The target is a macro domain-containing protein from Emiliania huxleyi.

Target sequence: MRGGGGGGERIVLVFADASGRWPGKGFFRSVSALSGKPQAAYEAAHENGDLSLGDAHLVECGSGLAVCLLVVLKRDKRAPHGTPPDLCAASLDAALARLAPVAARRGASLHSPRLPSGGGGGAWYSVERLLRKHAAVQTTVYYFKR

Starting binder sequence: MELSDEELAESMIGIMAINGAQPPPEFKLSKPTGSKFPTIDFELKDGKAHARLYDENGEILEEKEITIEELRKIVEEFLKNN

Structure prediction before any mutation:
């Protein structure tokens, strides 16, 4: 598990790719508006060659908050620009396996956005199954119902 | 220039997930108790923004509603002040 010690009572999950590019809108923008530390850690990990599928980077933000960067989205380099990346379920399983004992030790709650489907509606069912598989603490899911 | 309704909703989902940040109290849902896997959905419909907290059985525990204009103010103030 990458990231500093010290407990946040709340851990927000960010589903990321390995591109090193932090999105400038929506959920990602709200995270960055609160704290620059998650984006900085993501970009530093990229620069250091430390963004690999299956990684979990725990970033302390202060005031009882941490952000966990789950490197679980895979981009097809040949796809047109703007194509949403695909979830790698094996990578998510590995990343959650790394995070879950840390969250349990801290008594933290997890807060997860609903992952937008890159390949169809089935991706969320895989994410939910894996979140439930590794659920050691209360986990709240947030989604935009269209 | 203005945030789309979709970007407003996605930004607000981020604000709510953070919850320890400074979301306005009028839209803040209670912290769930007794449920291991609560869900909060967010819906924009008929000029309104609806936030609903569900328990793991799908029962609504709490709902709040504001106008999209009020949502825009909340999101824009959050983004402007940070």
């Amino acid at each position: 598990m990458r990231g500093g010690g010290g407990g946040g009572e709340r851990i927000v999950l960010v589903f990321a790719d390995a591109s090193g590019r932090w999105p400038g809108k929506g959920f990602f923008r709200s995270v960055s508006a609160l704290s620059g530390k998650p984006q900085a850690a993501y970009e530093a990990a990229h620069e250091n060659g430390d963004l690999s599928l299956g990684d979990a980077h725990l970033v302390e933000c202060g005031s009882g908050l941490a952000v966990c960067l789950l490197v679980v989205l895979k981009r097809d380099k040949r796809a047109p620009h703007g194509t949403p990346p695909d979830l790698c379920a094996a990578s998510l399983d590995a990343a959650l396996a790394r995070l879950a004992p840390v969250a349990a030790r801290r008594g933290a709650s997890l807060h997860s956005p609903r992952l937008p489907s890159g390949g169809g509606g089935g991706a969320w069912y895989s994410v939910e199954r894996l979140l439930r598989k590794h659920a050691a603490v209360q986990t709240t899911v947030y989604y935009f119902k269209r | 220039m203005e945030l789309s309704d979709e970007e407003l909703a996605e930004s607000m989902i981020g604000i709510m997930a953070i919850n320890g940040a400074q979301p306005p109290p009028e839209f803040k849902l209670s912290k769930p108790t007794g449920s291991k896997f609560p869900t909060i959905d967010f819906e924009l419909k008929d000029g309104k923004a609806h936030a609903r907290l569900y328990d793991e059985n799908g029962e609504i525990l709490e709902e709040k509603e504001i106008t999209i204009e009020e949502l825009r103010k909340i999101v824009e103030e959050f983004l402007k002040n940070n």

All structures and binding outcomes here are predictions, with no laboratory measurements behind them.

## Candidate 1

Ile15Lys/Ile18Gln/Thr39Ser/Phe42Tyr was predicted to be highly damaging, so the starting design remained the parent sequence. Binder Ile18, in the first helix, had rested against target Ser30, Val31 and Leu34, while binder Phe42, in the first strand, formed backbone hydrogen bonds with target Tyr143 and Lys145. The other edited residues only grazed the target. The candidate could not be placed reliably, leaving the cause unresolved.

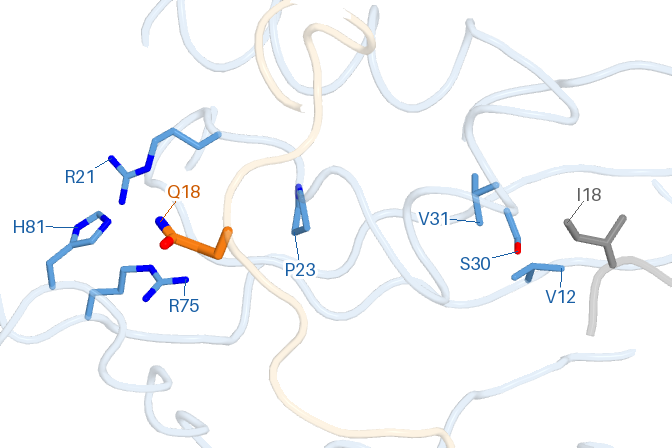
Ile18Gln is overlaid on the parent pose near target Ser30 and Val31, with the old side chain gray, the new one orange and target residues blue. Dashes in these pictures mark polar contacts in a single prediction; the discussion ignores those that don't recur across predictions.

## Candidate 2

Gln22Asn was expected to help and entered the parent sequence. Neither amide side chain made lasting contact with the target from this binder loop. Binder Lys36 gained a contact with target Val137, but the contacts offered no direct explanation for the benefit.

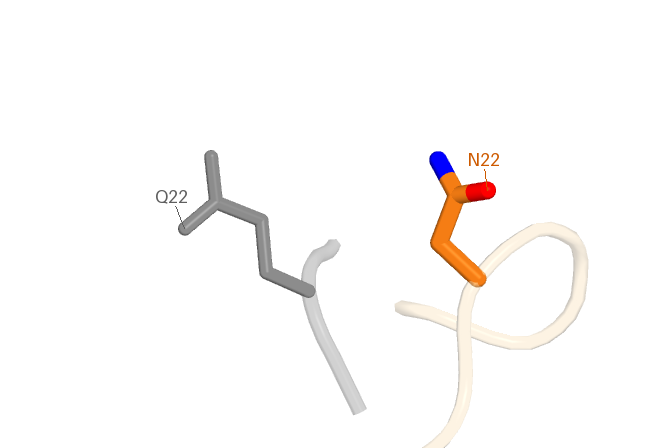
Gln22Asn is shown in overlay, with no target residue near enough to draw.

## Candidate 3

With Pro38Lys/Ile40Ser/Phe42Val/Leu44Ile, the binder was predicted to bind far more weakly. Its first strand kept its backbone pairing with target Val141, Tyr143 and Lys145, but Ser40 lacked the isoleucine's contact with target Thr140, and binder Lys36 lost hold of target Ala135. Reduced hydrophobic bulk or a loop loosened by losing proline may have contributed, although no edit was isolated.

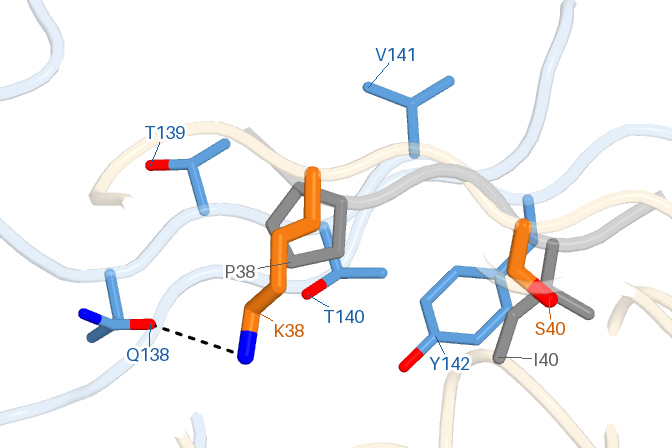
Ile40Ser and Pro38Lys are shown beside target Gln138 through Tyr142.

## Candidate 4

Glu6Arg/Pro38Arg/Ile40Val/Leu44Ala was expected to hurt severely. In the binder's first helix, Glu6 had formed a salt bridge with target Arg146, and arginine put like charges together instead. On the binder strand, Ala44 gave up the leucine's contact with target Phe144. Both were plausible costs, but could not be separated from the other edits.

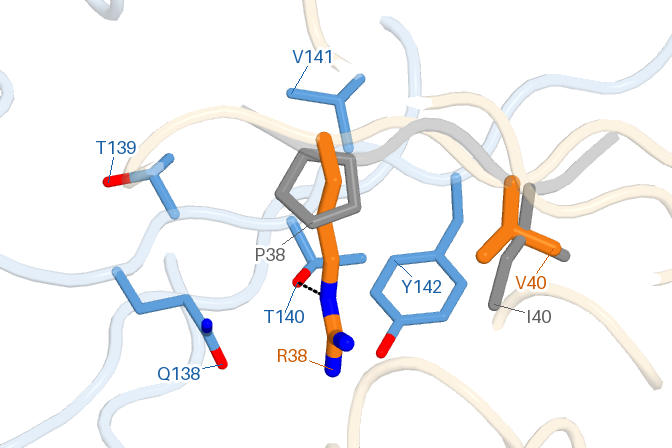
Pro38Arg and Ile40Val appear alongside target Gln138 through Tyr142.

## Candidate 5

Ala9Arg was predicted to be very damaging. The binder's small helical alanine had sat against target Phe144. Arginine still touched that ring but brought its positive charge near target Arg146, and binder Glu6 lost its own contact with the ring. Crowding and repulsion were both likely explanations.

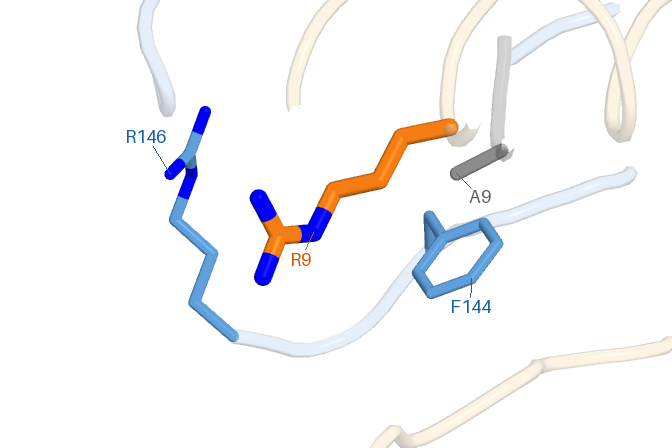
Ala9Arg is shown with target Phe144 and Arg146.

## Candidate 6

The Glu43Arg candidate was predicted to bind much more weakly than the parent sequence. Glutamate on the binder strand had lain against target Lys145, so the edit replaced a complementary charge with a presumably repulsive one. Farther away, binder Lys36 lost its contacts with target Ala135 and Val137.

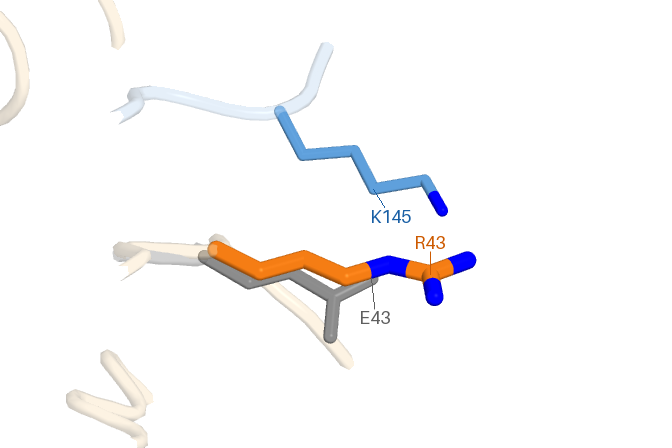
Glu43Arg appears next to target Lys145.

## Candidate 7

Glu10Asp/Ile40Val/Asp41Glu/Phe42Leu was predicted to be advantageous, and all four edits joined the parent sequence. In the binder helix, the shorter Asp10 gave up a salt bridge with target Arg146 but touched target Phe27 and hydrogen-bonded to its backbone. On the binder strand, the longer Glu41 reached target Lys145 as well as Tyr143, a suitable setting for an acid. Binder Val40 and Leu42 preserved the backbone pairing. The benefit could not be assigned to any one edit.

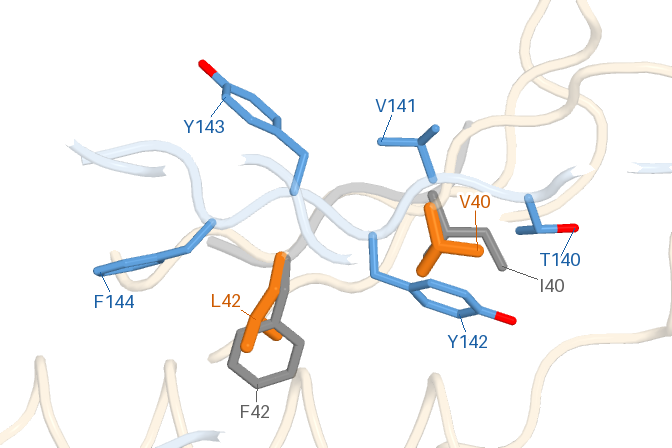
Ile40Val and Phe42Leu are shown along target Thr140 through Phe144.

## Candidate 8

Glu7Leu/Ala17Tyr/Phe37Arg/Val40Gly was expected to hurt greatly, and no dependable complex emerged. Binder Glu7 had touched target Lys25, binder Ala17 and Val40 had met target Tyr142, and binder Phe37 had nestled among target Leu131, Arg132, Thr139 and Val141. Crowding by tyrosine, positive charge at the phenylalanine's site and glycine's poor fit in strands were all possible causes.

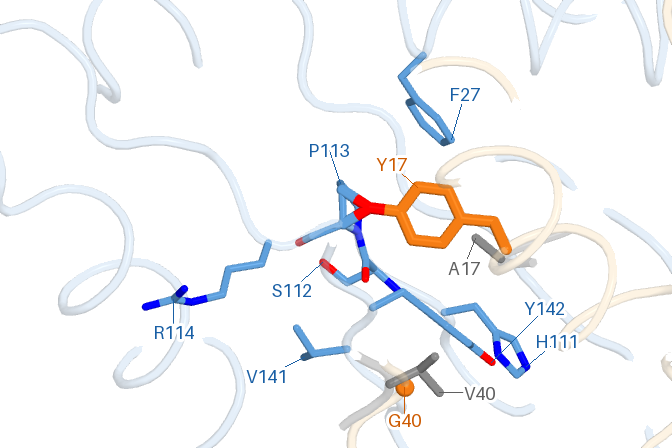
Ala17Tyr and Val40Gly appear with target residues including Phe27, Pro113, Val141 and Tyr142.

## Candidate 9

With Leu79Met, in its second helix, the binder was predicted to bind more weakly. Methionine kept the contact with target Arg29 and added target Ser30, while binder Pro32 lost a hydrogen bond to target Gln138. The local contacts did not explain the decline.

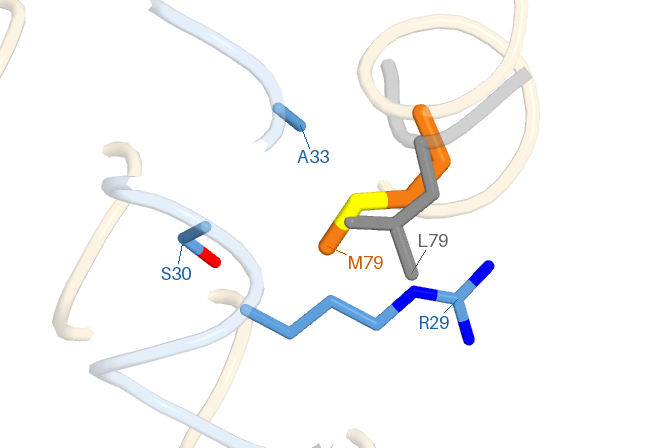
Leu79Met is shown near target Arg29, Ser30 and Ala33.

## Candidate 10

Ala9His was predicted to be severely damaging, and the binder's placement became uncertain. Like arginine, histidine added bulk where the binder's alanine had met target Phe144. Since histidine is usually neutral, the result suggested that limited space mattered here even without charge repulsion.

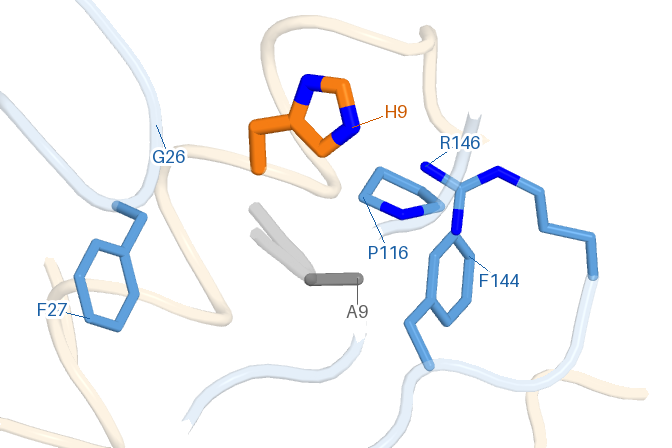
Ala9His is overlaid on the parent pose near target Phe27, Phe144 and Arg146.

## Candidate 11

Glu7Thr/Ile18Ala/Phe37Tyr/Leu42Phe was expected to hurt. Binder Thr7 no longer held target Lys25, and binder Ala18 lost contact with target Ser30. In the binder loop, Tyr37 hydrogen-bonded to the backbone of target Arg132 but left target Leu131 and Val141. Together, these losses may have outweighed gains such as binder Phe42 touching target Phe144.

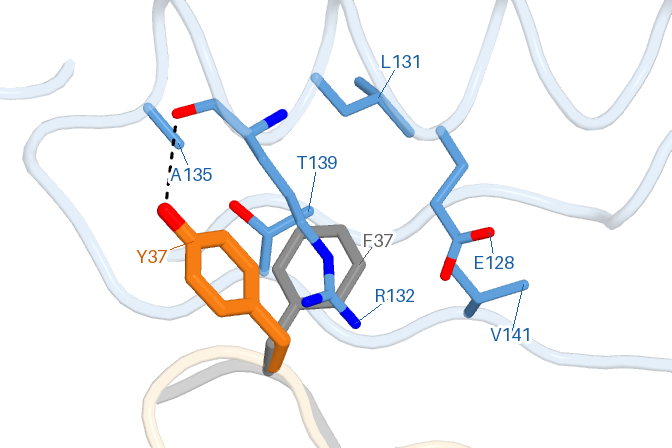
Phe37Tyr appears among target Leu131, Arg132, Thr139 and Val141.

## Candidate 12

The Ala9Gly candidate was predicted to bind more tightly and became the parent sequence. Glycine only brushed target Phe144, while binder Leu42 now met that ring. Binder Asp10 exchanged its earlier contacts with target Phe27 for a hydrogen bond between their backbones. Glycine usually costs helix stability, but removing the methyl group may have let neighboring residues settle better.

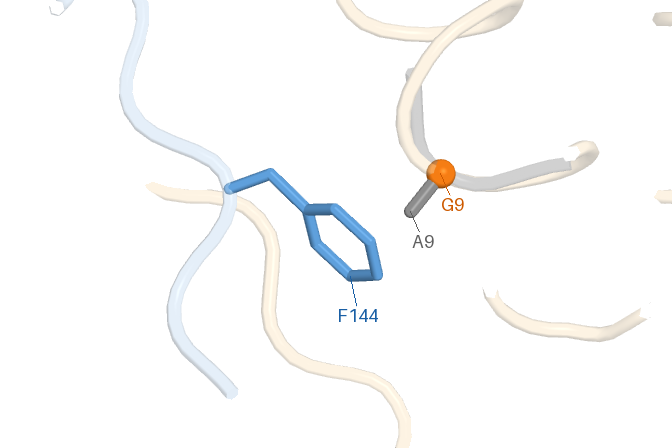
Ala9Gly is shown beside target Phe144.

## Candidate 13

Ser11Ile was predicted to be strongly damaging. This serine in the binder's first helix had shared a backbone hydrogen bond with target Ser30, whereas isoleucine found no stable partner. The binder shifted, separating its Glu6 from target Arg146 and its Glu7 from target Lys25. A branched, nonpolar side chain apparently suited this spot poorly.

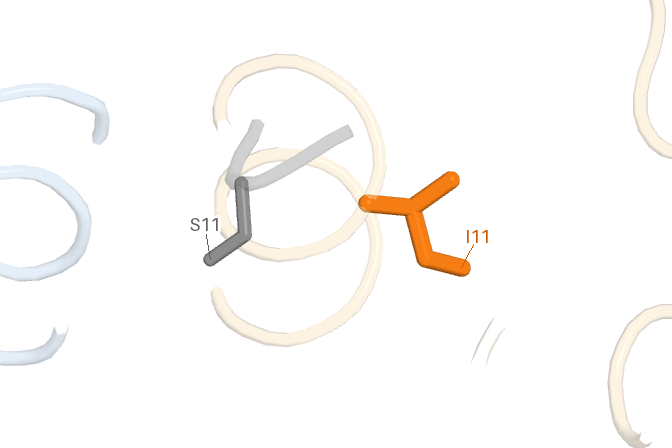
Ser11Ile is shown in overlay, with no target residue within drawing range.

## Candidate 14

Ile18Gln/Phe37Trp/Pro38Leu/Glu41Met was predicted to be tolerated, with no clear change, and the parent sequence was retained. Binder Gln18 still touched target Val31 and Leu34, while binder Trp37 kept the phenylalanine's partners and added target Glu128 and Val141. Binder Leu38 extended the backbone pairing to target Thr139, and binder Met41 stayed against target Tyr143 and Lys145. Preserved packing probably explained the tolerance, though opposing effects could have cancelled.

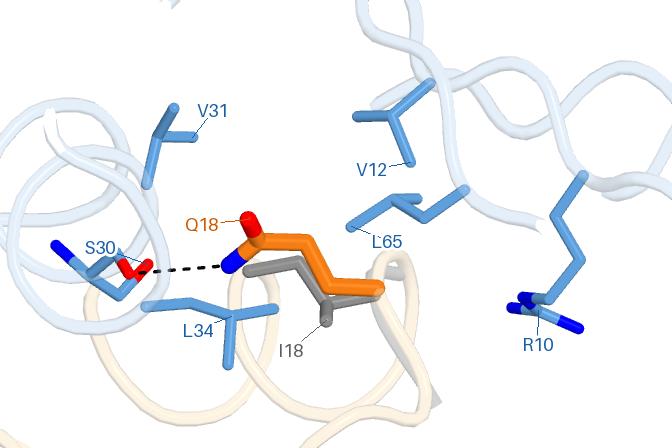
Ile18Gln appears with target residues including Arg10, Ser30, Val31 and Leu34.

## Candidate 15

Leu44Gln was expected to hurt badly. Leucine on the binder strand had leaned against target Phe144. Glutamine lost that contact, though its backbone bonded to target Lys145, and the binder moved, breaking the salt bridge from its Glu6 to target Arg146. Hydrophobic cover for the ring seemed to help hold the binder in place.

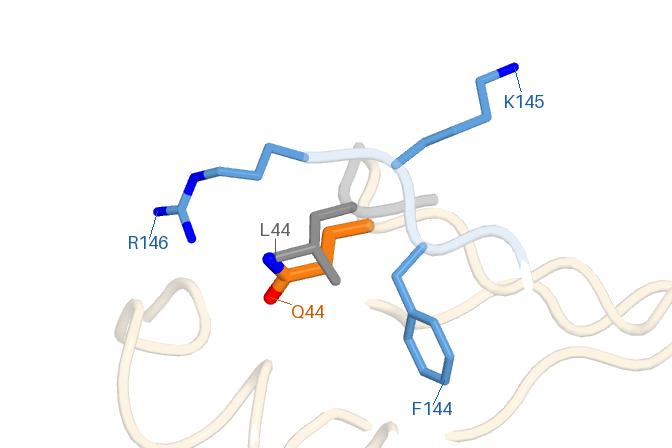
Leu44Gln is shown with target Phe144, Lys145 and Arg146.

## Candidate 16

With Ala17Arg/Phe37Val/Glu41Gln/Asn82Arg, the binder was predicted to bind far more weakly and could not be positioned with confidence. Binder Ala17 had fitted against target Phe27 and Tyr142, probably a cramped site for arginine, and Val37 removed the ring that had met target Leu131. Binder Glu41 and Asn82 had also touched the target, so the cause remained open.

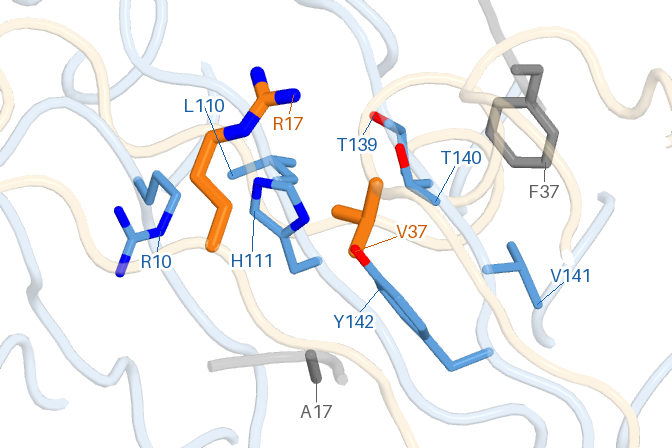
Phe37Val and Ala17Arg are overlaid on the parent pose near target His111 and Thr139 through Tyr142.

## Candidate 17

Leu3Tyr, near the binder's amino terminus, was predicted to be highly damaging. Leucine had only skimmed target Arg29, whereas tyrosine engaged target Phe27, Leu115 and Pro116 in a shifted complex. Binder Asp10 and Ala17 both lost interactions with target Phe27, suggesting that the new ring competed with the existing interface.

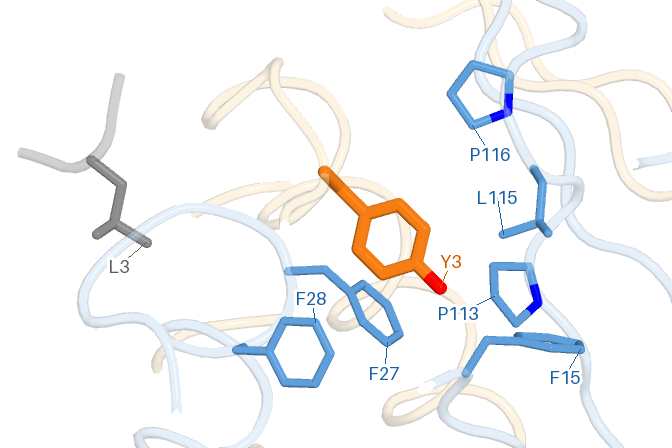
Leu3Tyr is shown in overlay near target Phe27, Leu115 and Pro116.

## Candidate 18

Phe37Tyr/Glu43Gln/Leu44Ala/Leu79Trp was expected to hurt greatly. Binder Tyr37 again traded target Leu131 for a hydrogen bond to the backbone of target Arg132. The other edited residues kept their partners, but binder Gln43 offered no charge to target Lys145, binder Ala44 offered less surface to target Phe144, and binder Trp79 added bulk at target Arg29. Any of these could have contributed.

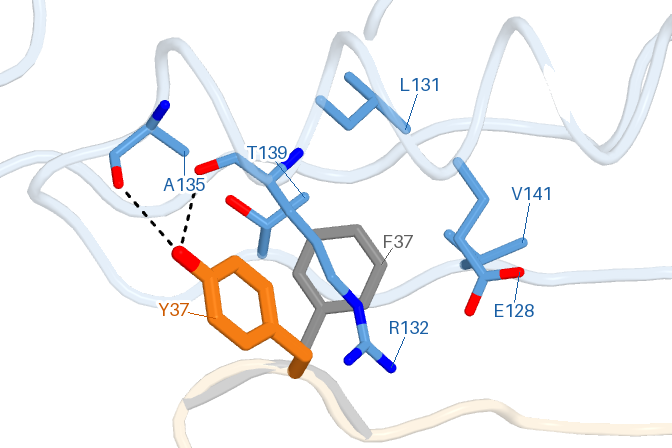
Phe37Tyr appears near target Leu131, Arg132, Ala135 and Thr139.

## What the predictions favored

The best design was candidate 12, carrying Ala9Gly/Glu10Asp/Gln22Asn/Ile40Val/Asp41Glu/Phe42Leu. It was predicted to bind much more tightly than the starting design, in a confidently modelled complex.

Final binder sequence: MELSDEELGDSMIGIMAINGANPPPEFKLSKPTGSKFPTVELELKDGKAHARLYDENGEILEEKEITIEELRKIVEEFLKNN

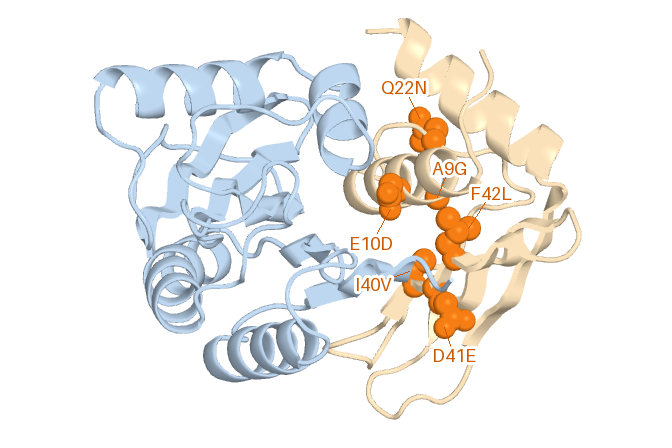
The final complex is shown with the target pale blue, the binder pale orange and side chains that differ from the start as orange spheres.

The predictions favored a binder whose residues 36 to 42 paired, backbone to backbone, with target Thr139 through Lys145. That pairing also survived in poor candidates, so the surrounding side chains appeared to matter too. Binder position 44 did best as leucine against target Phe144, and position 37 as phenylalanine against target Leu131. Tryptophan at 37 was tolerated in combination, while tyrosine appeared only in candidates predicted to bind more weakly. Acids at binder positions 6 and 43 complemented target Arg146 and Lys145, with the clearest evidence at 43.

In the binder's first helix, the models preferred glycine at 9 and serine at 11, with Ile13 and Ala17 lying against target Phe27 and Tyr142, and Ile18 against target Val31 and Leu34. Binder Asp10, Val40, Glu41 and Leu42 were supported only as a group. In the second helix, leucine was preferred over methionine at 79, beside target Arg29.

The predictions argued against positive charge near target Lys145 and Arg146, bulk at binder positions 9 and 11, a polar side chain at 44, and new contacts that displaced established ones, as with tyrosine at binder position 3.